# Shaping a minibinder against lytic transglycosylase B

## The starting interface

The starting design is a helical minibinder of 66 residues, modelled against membrane-bound lytic murein transglycosylase B from Ruminobacter.

Target sequence: MNRLSALILGTLIGTMGFGLQAEAAQNTHAHHHVQNHGNRAQNIKSKIPPKDDALLKKLAADAGGITHEELRSAYLQAEKKQSIIDAMNRPGEAKPWYKYRQIFIVPKRINEGRKFLKDNRAIFDRAASTYQVNPEIVAAIIGVETYYGANMGNYRVLDALYTLGFHYPKRAEYFSKEFANYVKLAKQQGWKHNEIKGSYAGAMGMGQFMPWSYMRWAVDFNNDGHKDLFHNKADAIGSVANYFHEHGWIYGAPVTAKVKVERPEKIESLLAGDTKPNTTVGELRKLGVTVPAVYENKVRCRLFKFQTEKGWDYYIGFHNFYVITRYNKSPLYAMAVYDLSQEIIKKPAAENSHHKKPAHGKPVSHSHKK

Starting binder: MSLYELASDAESVEELIEAVKEFIELNGGTITEEILEEFVDIYEIQQGPKALSILNGSDDDDEEEE

In silico complex, binder last:
Amino acid sequence: MNRLSALILGTLIGTMGFGLQAEAAQNTHAHHHVQNHGNRAQNIKSKIPPKDDALLKKLAADAGGITHEELRSAYLQAEKKQSIIDAMNRPGEAKPWYKYRQIFIVPKRINEGRKFLKDNRAIFDRAASTYQVNPEIVAAIIGVETYYGANMGNYRVLDALYTLGFHYPKRAEYFSKEFANYVKLAKQQGWKHNEIKGSYAGAMGMGQFMPWSYMRWAVDFNNDGHKDLFHNKADAIGSVANYFHEHGWIYGAPVTAKVKVERPEKIESLLAGDTKPNTTVGELRKLGVTVPAVYENKVRCRLFKFQTEKGWDYYIGFHNFYVITRYNKSPLYAMAVYDLSQEIIKKPAAENSHHKKPAHGKPVSHSHKK
Amino acid sequence: MSLYELASDAESVEELIEAVKEFIELNGGTITEEILEEFVDIYEIQQGPKALSILNGSDDDDEEEE
């Protein structure tokens, strides 16, 4: 049983059958006096394994702007958290698209996305003019990543990057570098190393930036002298927009289109590999793929299949779909971001009066599923 | 509300617990271990979409140019 599942079950048992003792035990997982400086009593040299200390020296040299001793100090302040390793190993298996989509495309997330765009319209308009990125995509990223800032994670970023950098071999090279980047970033921002919270992977703020991405792509969009992706909506929106701009987003270009595959055996080899466009619309048409006529044969794309309850839906991803996958490699994630973006800007049929002409007398309800 | 709607609306562990309680009430006072694990799966997926990308080896500043 997952540790969170066990906690929930224990709470249900406690509220339904037992007294406050289960509640008190959960309530006291913190130290007995809330003392955060106990680690300072330890001899730094005697508490860092030689292998790790050699790596910290190399990381300080590579990062620049931080010292070996600064990395040692951060290392000794950090705590290994087995719960971070457990969360990183979960989920091991991909969900089918029809289940994955239901996680993100829900009425509350859609409605809060519409409100997020409306309440921050001036910021979104300026970000769109500055970075040439569609506002609904930026909003959808923030909606998928943090529920528009409501859920930015409760793990100490220091502990997450320490745990994964020094106690999680699968990606230790990546995470040990991000540990050093975090210490450098914290120095630049004036943060205490243990005060910043984020995901179990050390992702930070409304857009879930890793430390490297924070230093490289985050912007001070309201010119207050700070890059605050936690509490400053201008900085968060501007930084996500800048990320998409720097990764080649093309304003107004198509993202994805639904297609029909008549001969699945003919396209199977096109489905393997990464998410980068690997063919053209014309080549797919030669293989029996029905692509909407609006897309010219020369248009570069990639074919994807998405599991439904009864079979498969097929989509082509254009360049902009690939740009979304730079934020997260998963095609399921990219489709969820796109679908949320379209729901956010979708207007009720009564309010969409300009070119509203329902095909065969019904509302235009399929635009987000192309 | 569906299981996915209940779990996906939870923004904290406390809200997740309340969502599980609501599911139990709507479904005759019972829950299976499999359904409880699905609640947790959905909640944890929302906590770390970026983390899944990193685990799969994606590095957003290391993409090749063509």

The binder's first helix lies against target Ile103 and Lys108, and its second against the target's hydrophobic N-terminal helix. Its long third helix runs past target Arg90 and Lys95 into a region rich in aromatic residues. All structures and binding effects here are computed, and none has been tested experimentally.

Each round makes swaps in the reference, the best design so far, and is judged against it.

## The first and third helices

Round 1 pairs Y4F with E37L, and the predicted effect is unfavorable. In the reference, Tyr4 rests against target Lys99, Gln102 and Ile103, while Glu37 hydrogen-bonds to target Asn2 and Ser5 and pairs with target Arg90. Leucine cannot make those polar bonds, but the variant's placement is too uncertain to assign blame.

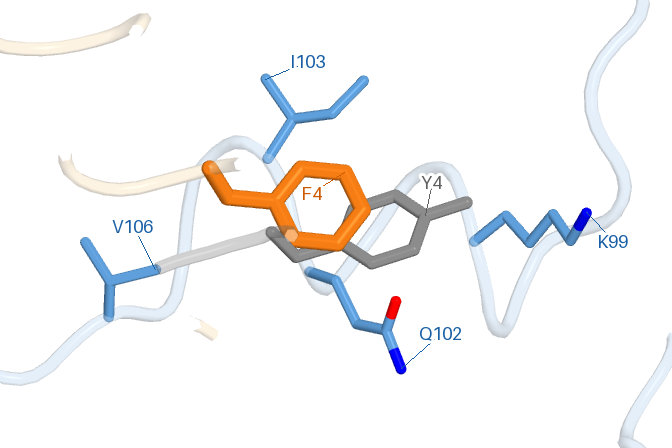
Y4F beside target Lys99, Gln102, Ile103 and Val106, with the old side chain gray, the new one orange and target residues blue. In every panel, a dashed line is a polar contact in that particular model; the discussion ignores those that don't recur across predictions.

Round 2 evaluates A51L, which gives a looser predicted binder. Ala51 sits against target Tyr200. Leucine may be too bulky there, although the model offers no reliable pose to confirm it.

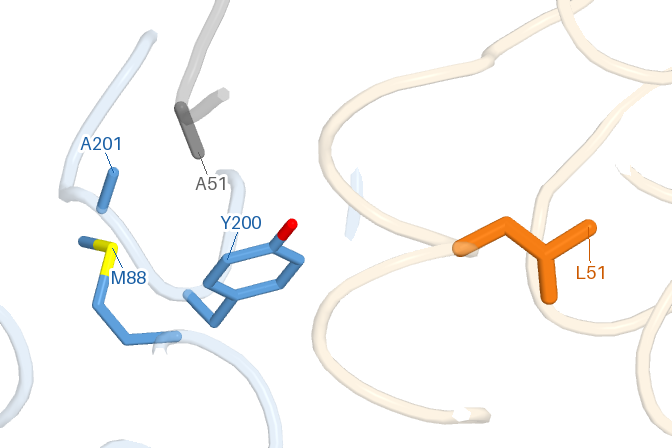
A51L laid onto the earlier pose, near target Met88, Tyr200 and Ala201.

Round 3 tries Y4F with E33D, and modelled binding drops. Glu33 touches target Met1, and the new contacts are again uncertain. Losing the Tyr4 hydroxyl is common to rounds 1 and 3, which makes it suspect, but it is never tested alone.

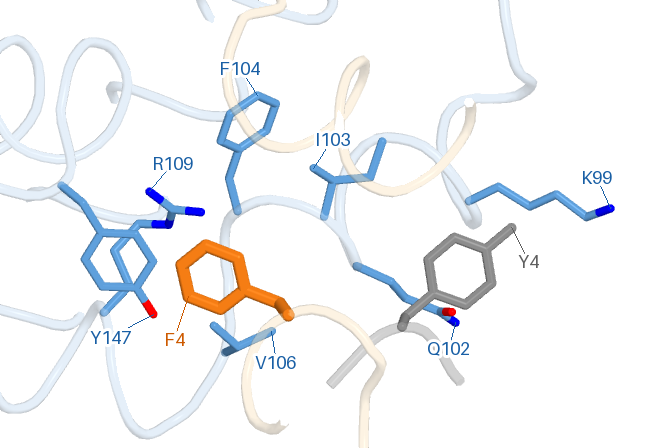
Y4F laid onto the earlier pose, with target residues including Lys99, Gln102 and Ile103.

In round 4, the K50R variant's predicted affinity increases. Lys50 touches target Ala203 and Met210 and hydrogen-bonds to the backbone of target Tyr327. Arginine keeps that bond, reaches the backbone of target Gln208 as well, and bonds through its own backbone to target Glu145. Its branched guanidinium group probably suits a site with several acceptors. K50R enters the reference.

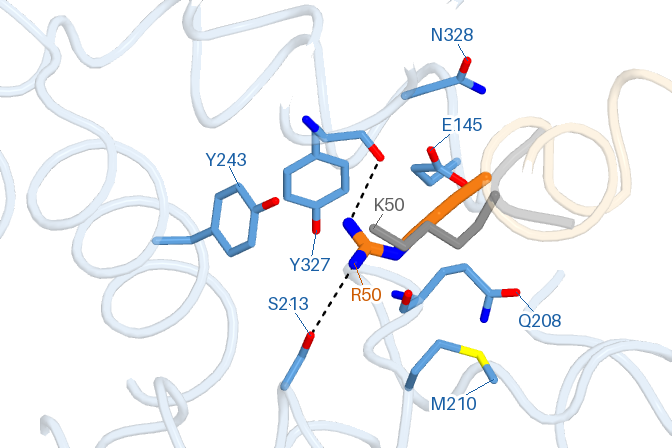
K50R among target residues including Glu145, Gln208, Met210 and Tyr327.

Round 5 combines D9N and E11L, with a strongly favorable prediction. Asn9 keeps the aspartate's contact with target Lys108 and its hydrogen bond to target Tyr147, though a backbone bond to that lysine goes. Leu11 stays against target Tyr147, giving up both a salt bridge to target Lys108 and an uncomfortable closeness to target Glu112. Less repulsion and a more hydrophobic contact could explain the gain, but neither swap is isolated. Both are carried forward.

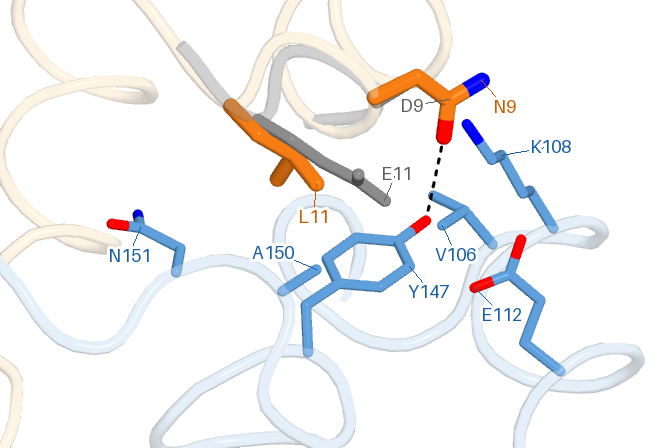
D9N and E11L with target residues including Lys108, Glu112 and Tyr147.

## Along the third helix and into the tail

Round 6 evaluates E44D, and the binder is predicted to hold about as tightly as the reference. The shorter acid loses a hydrogen bond to target Asn2 but keeps the salt bridge to target Arg90, so the extra reach seems dispensable. Glu44 stays.

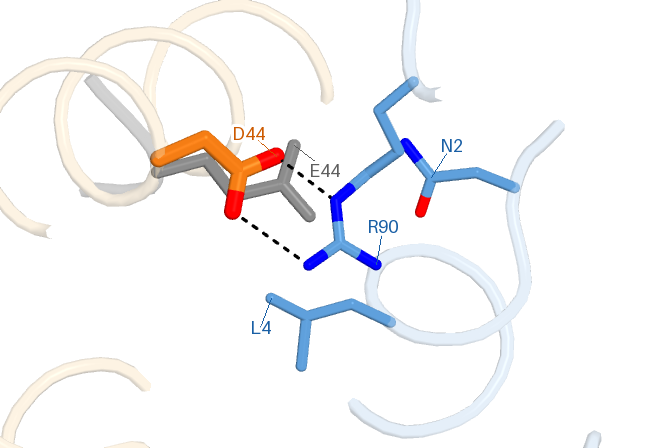
E44D near target Asn2, Leu4 and Arg90.

Round 7 tries D61A, and computed binding holds steady. Asp61, in the acidic tail, touches target Trp217, whereas alanine finds no lasting partner. That contact appears to contribute little, and the swap is not kept.

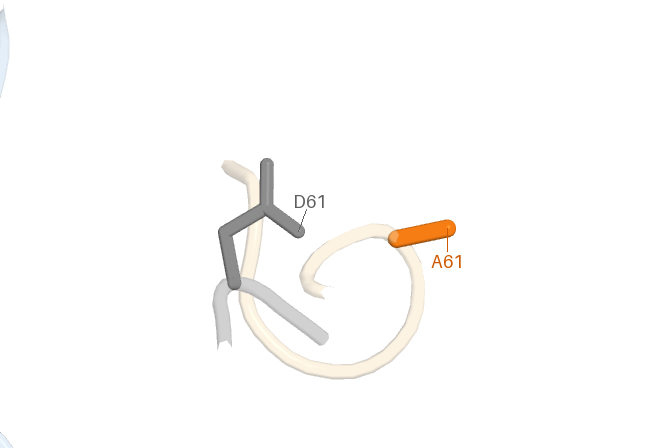
D61A with the old binder laid onto the new pose and no target residue close enough to draw.

In round 8, the S53Q variant roughly maintains its predicted affinity. Ser53 hydrogen-bonds to target Asn328 and the backbone of target Lys329. Glutamine lies against both without those bonds, perhaps compensating with a broader surface. Serine remains.

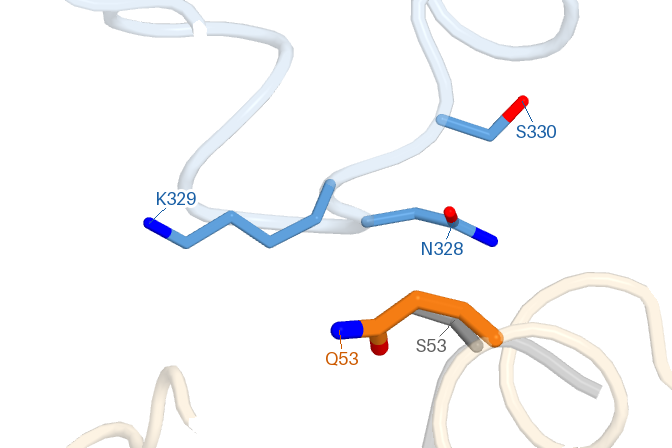
S53Q beside target Asn328, Lys329 and Ser330.

Round 9 makes L36I, with no appreciable predicted effect. Leu36 touches target Ile8, and isoleucine also meets target Ser5 and Leu9. Either hydrophobic shape apparently fits this helix, and the reference is unchanged.

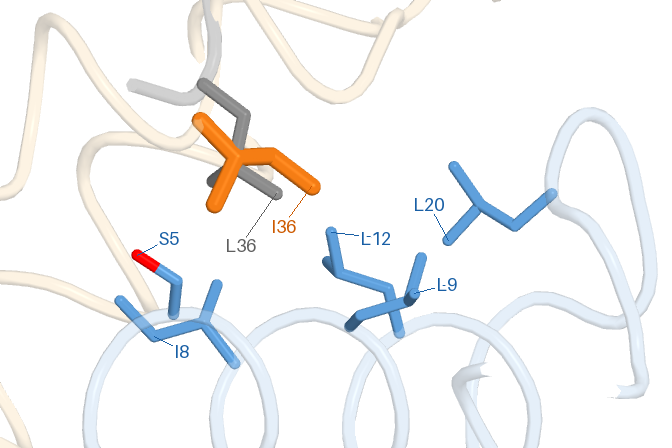
L36I facing target residues including Ser5, Ile8 and Leu9.

## Around target Tyr147 and the aromatic region

Round 10 evaluates N9T with L52E, giving a looser binder in the model. Thr9 still touches target Lys108 but loses the hydrogen bond to target Tyr147 that both aspartate and asparagine make. Position 52 only grazes the target, near Tyr200, before and after. The lost bond is a plausible cause, though the added charge may also matter.

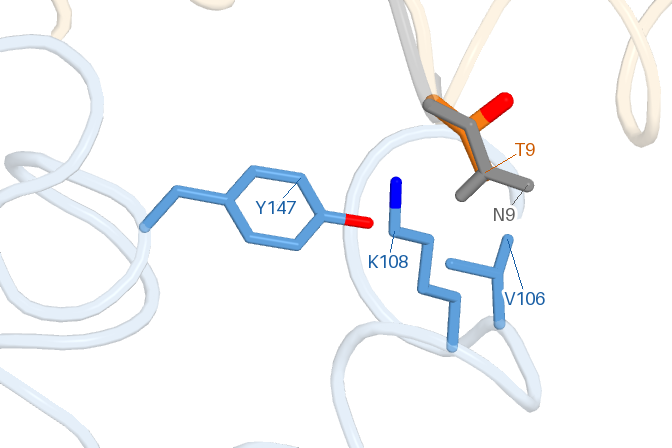
N9T near target Val106, Lys108 and Tyr147.

Round 11 tries P49M, and predicted binding rises. Methionine keeps proline's contacts with target Phe104 and Tyr333 and its backbone hydrogen bond to target Asn328, while also reaching target Val144. The flexible side chain probably fills this hydrophobic pocket better, and removing proline may ease the binder's helix. P49M joins the reference.

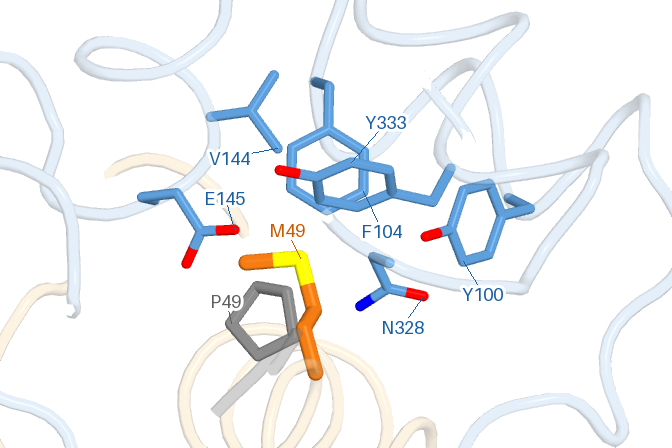
P49M among target residues including Phe104, Val144, Asn328 and Tyr333.

In round 12, the N56D variant's predicted affinity decreases sharply. Neither side chain makes a persistent target contact, so direct contacts do not explain the result. Elsewhere, Leu11 parts from target Ala150 and Asn151, and Glu38 from target Lys99. Another acid beside the acidic tail might unsettle the binder, but this is conjecture.

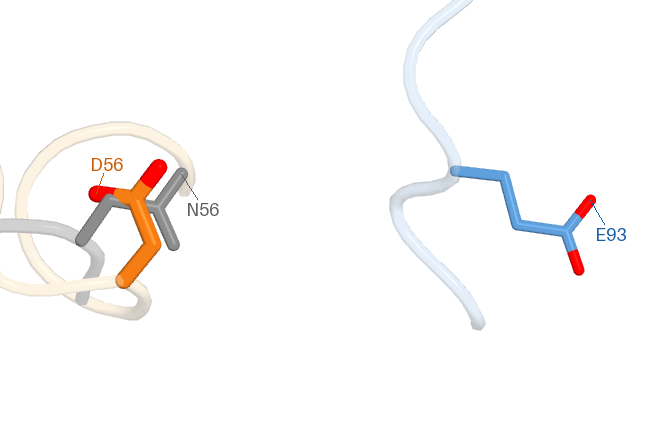
N56D with target Glu93.

## The tail and neighboring surfaces

Round 13 makes E66Q, and the prediction is essentially neutral. The terminal residue trades a salt bridge with target Arg216 for contact with target Trp212, while Asp59 picks up target Arg171. The tail seems able to rearrange at little cost. Glu66 is retained.

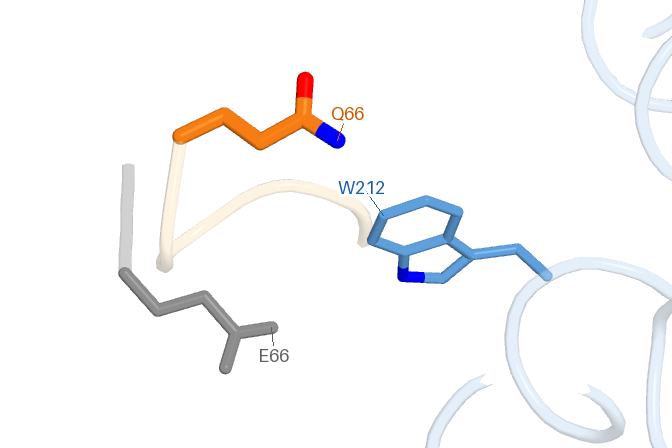
E66Q near target Trp212, with the old binder laid onto the new pose.

Round 14 evaluates E5D with L52F, and the result is a much looser predicted binder. Glu5 lies against target Val106 and Pro107, whereas the shorter aspartate only brushes the valine. Phe52 skims target Arg90 and Tyr200, gaining little over leucine's faint contact with target Gly92. Lost reach or awkward bulk could be responsible, and the pairing leaves this open.

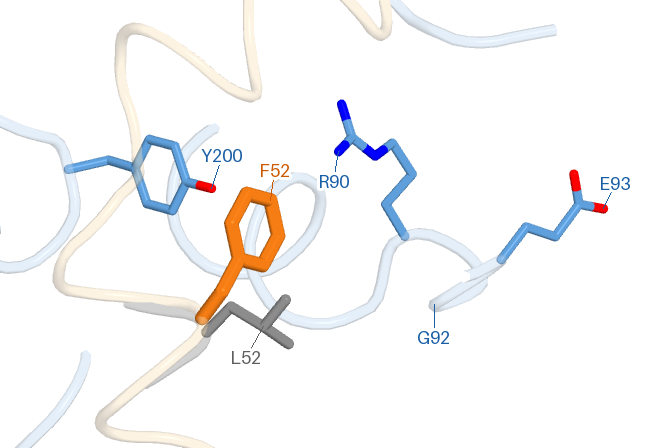
L52F near target Arg90, Gly92, Glu93 and Tyr200.

## The third helix, from Ile54 to Glu44

Round 15 tries I54V, and modelled binding falls steeply. Valine keeps the backbone hydrogen bond to target Arg171 and the contacts with target Tyr174 and Phe175, but no longer reaches target Met210. Arg50 also loses touch with that methionine. Removing a single carbon apparently leaves this hydrophobic site underfilled.

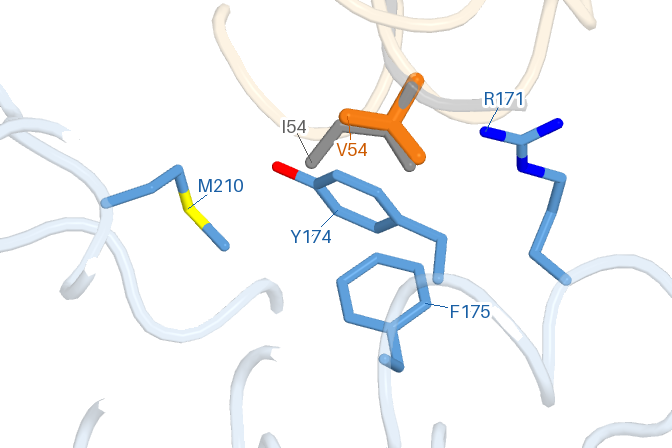
I54V among target Arg171, Tyr174, Phe175 and Met210.

In round 16, the Q46R variant's expected affinity is about unchanged. Both side chains lie against target Ile103 and Phe104, but arginine replaces a hydrogen bond to target Arg109 with a close approach of like charges. A new bond from binder Ser8 to that target arginine may offset the cost. Gln46 stays.

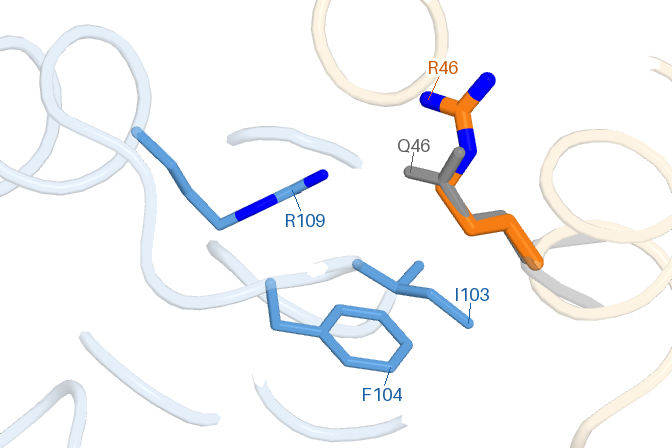
Q46R beside target Ile103, Phe104 and Arg109.

Round 17 makes E44Y, with little predicted effect. Tyrosine gives up the bonds to target Asn2 and Arg90, instead resting against target Leu4, Ala87 and Arg90 and making a backbone hydrogen bond to target Tyr200. Added surface seems to balance the lost salt bridge, and the swap is not adopted.

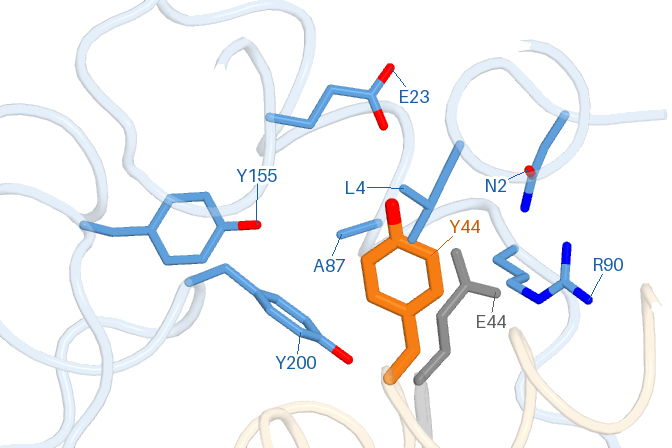
E44Y among target residues including Leu4, Ala87, Arg90 and Tyr200.

## What the target asks of a binder

The best design is the reference from round 11, carrying D9N, E11L, P49M and K50R. It is predicted to bind far better than the start, with a confidently modelled interface.

Final binder: MSLYELASNALSVEELIEAVKEFIELNGGTITEEILEEFVDIYEIQQGMRALSILNGSDDDDEEEE

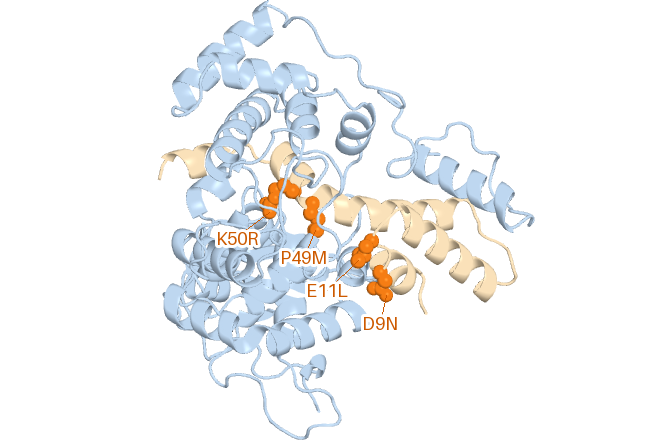
The final complex, with the target pale blue, the binder pale orange and side chains that differ from the start as orange spheres.

The predictions favor a closely fitted stretch of the binder's third helix. They call for methionine at 49 to reach target Phe104, Val144 and Tyr333, arginine at 50 to bond with target Glu145 and nearby backbone, and isoleucine at 54 to span target Tyr174, Phe175 and Met210. Near target Tyr147, they favor the combination of a neutral hydrogen-bonding residue at 9 and a hydrophobic one at 11.

Throughout, hydrophobic residues of the second helix cover the target's N-terminal helix, and binder Glu38 and Asp41 meet the basic patch around target Lys95. Positions 36, 44, 46, 53, 61 and 66 tolerate the swaps tried without a predicted gain.

The predictions argue against leucine at 51, valine at 54 and aspartate at 56. More tentatively, since they are only changed in pairs, they favor keeping binder Tyr4, Glu5, Glu33, Glu37 and Leu52, and avoiding threonine at 9.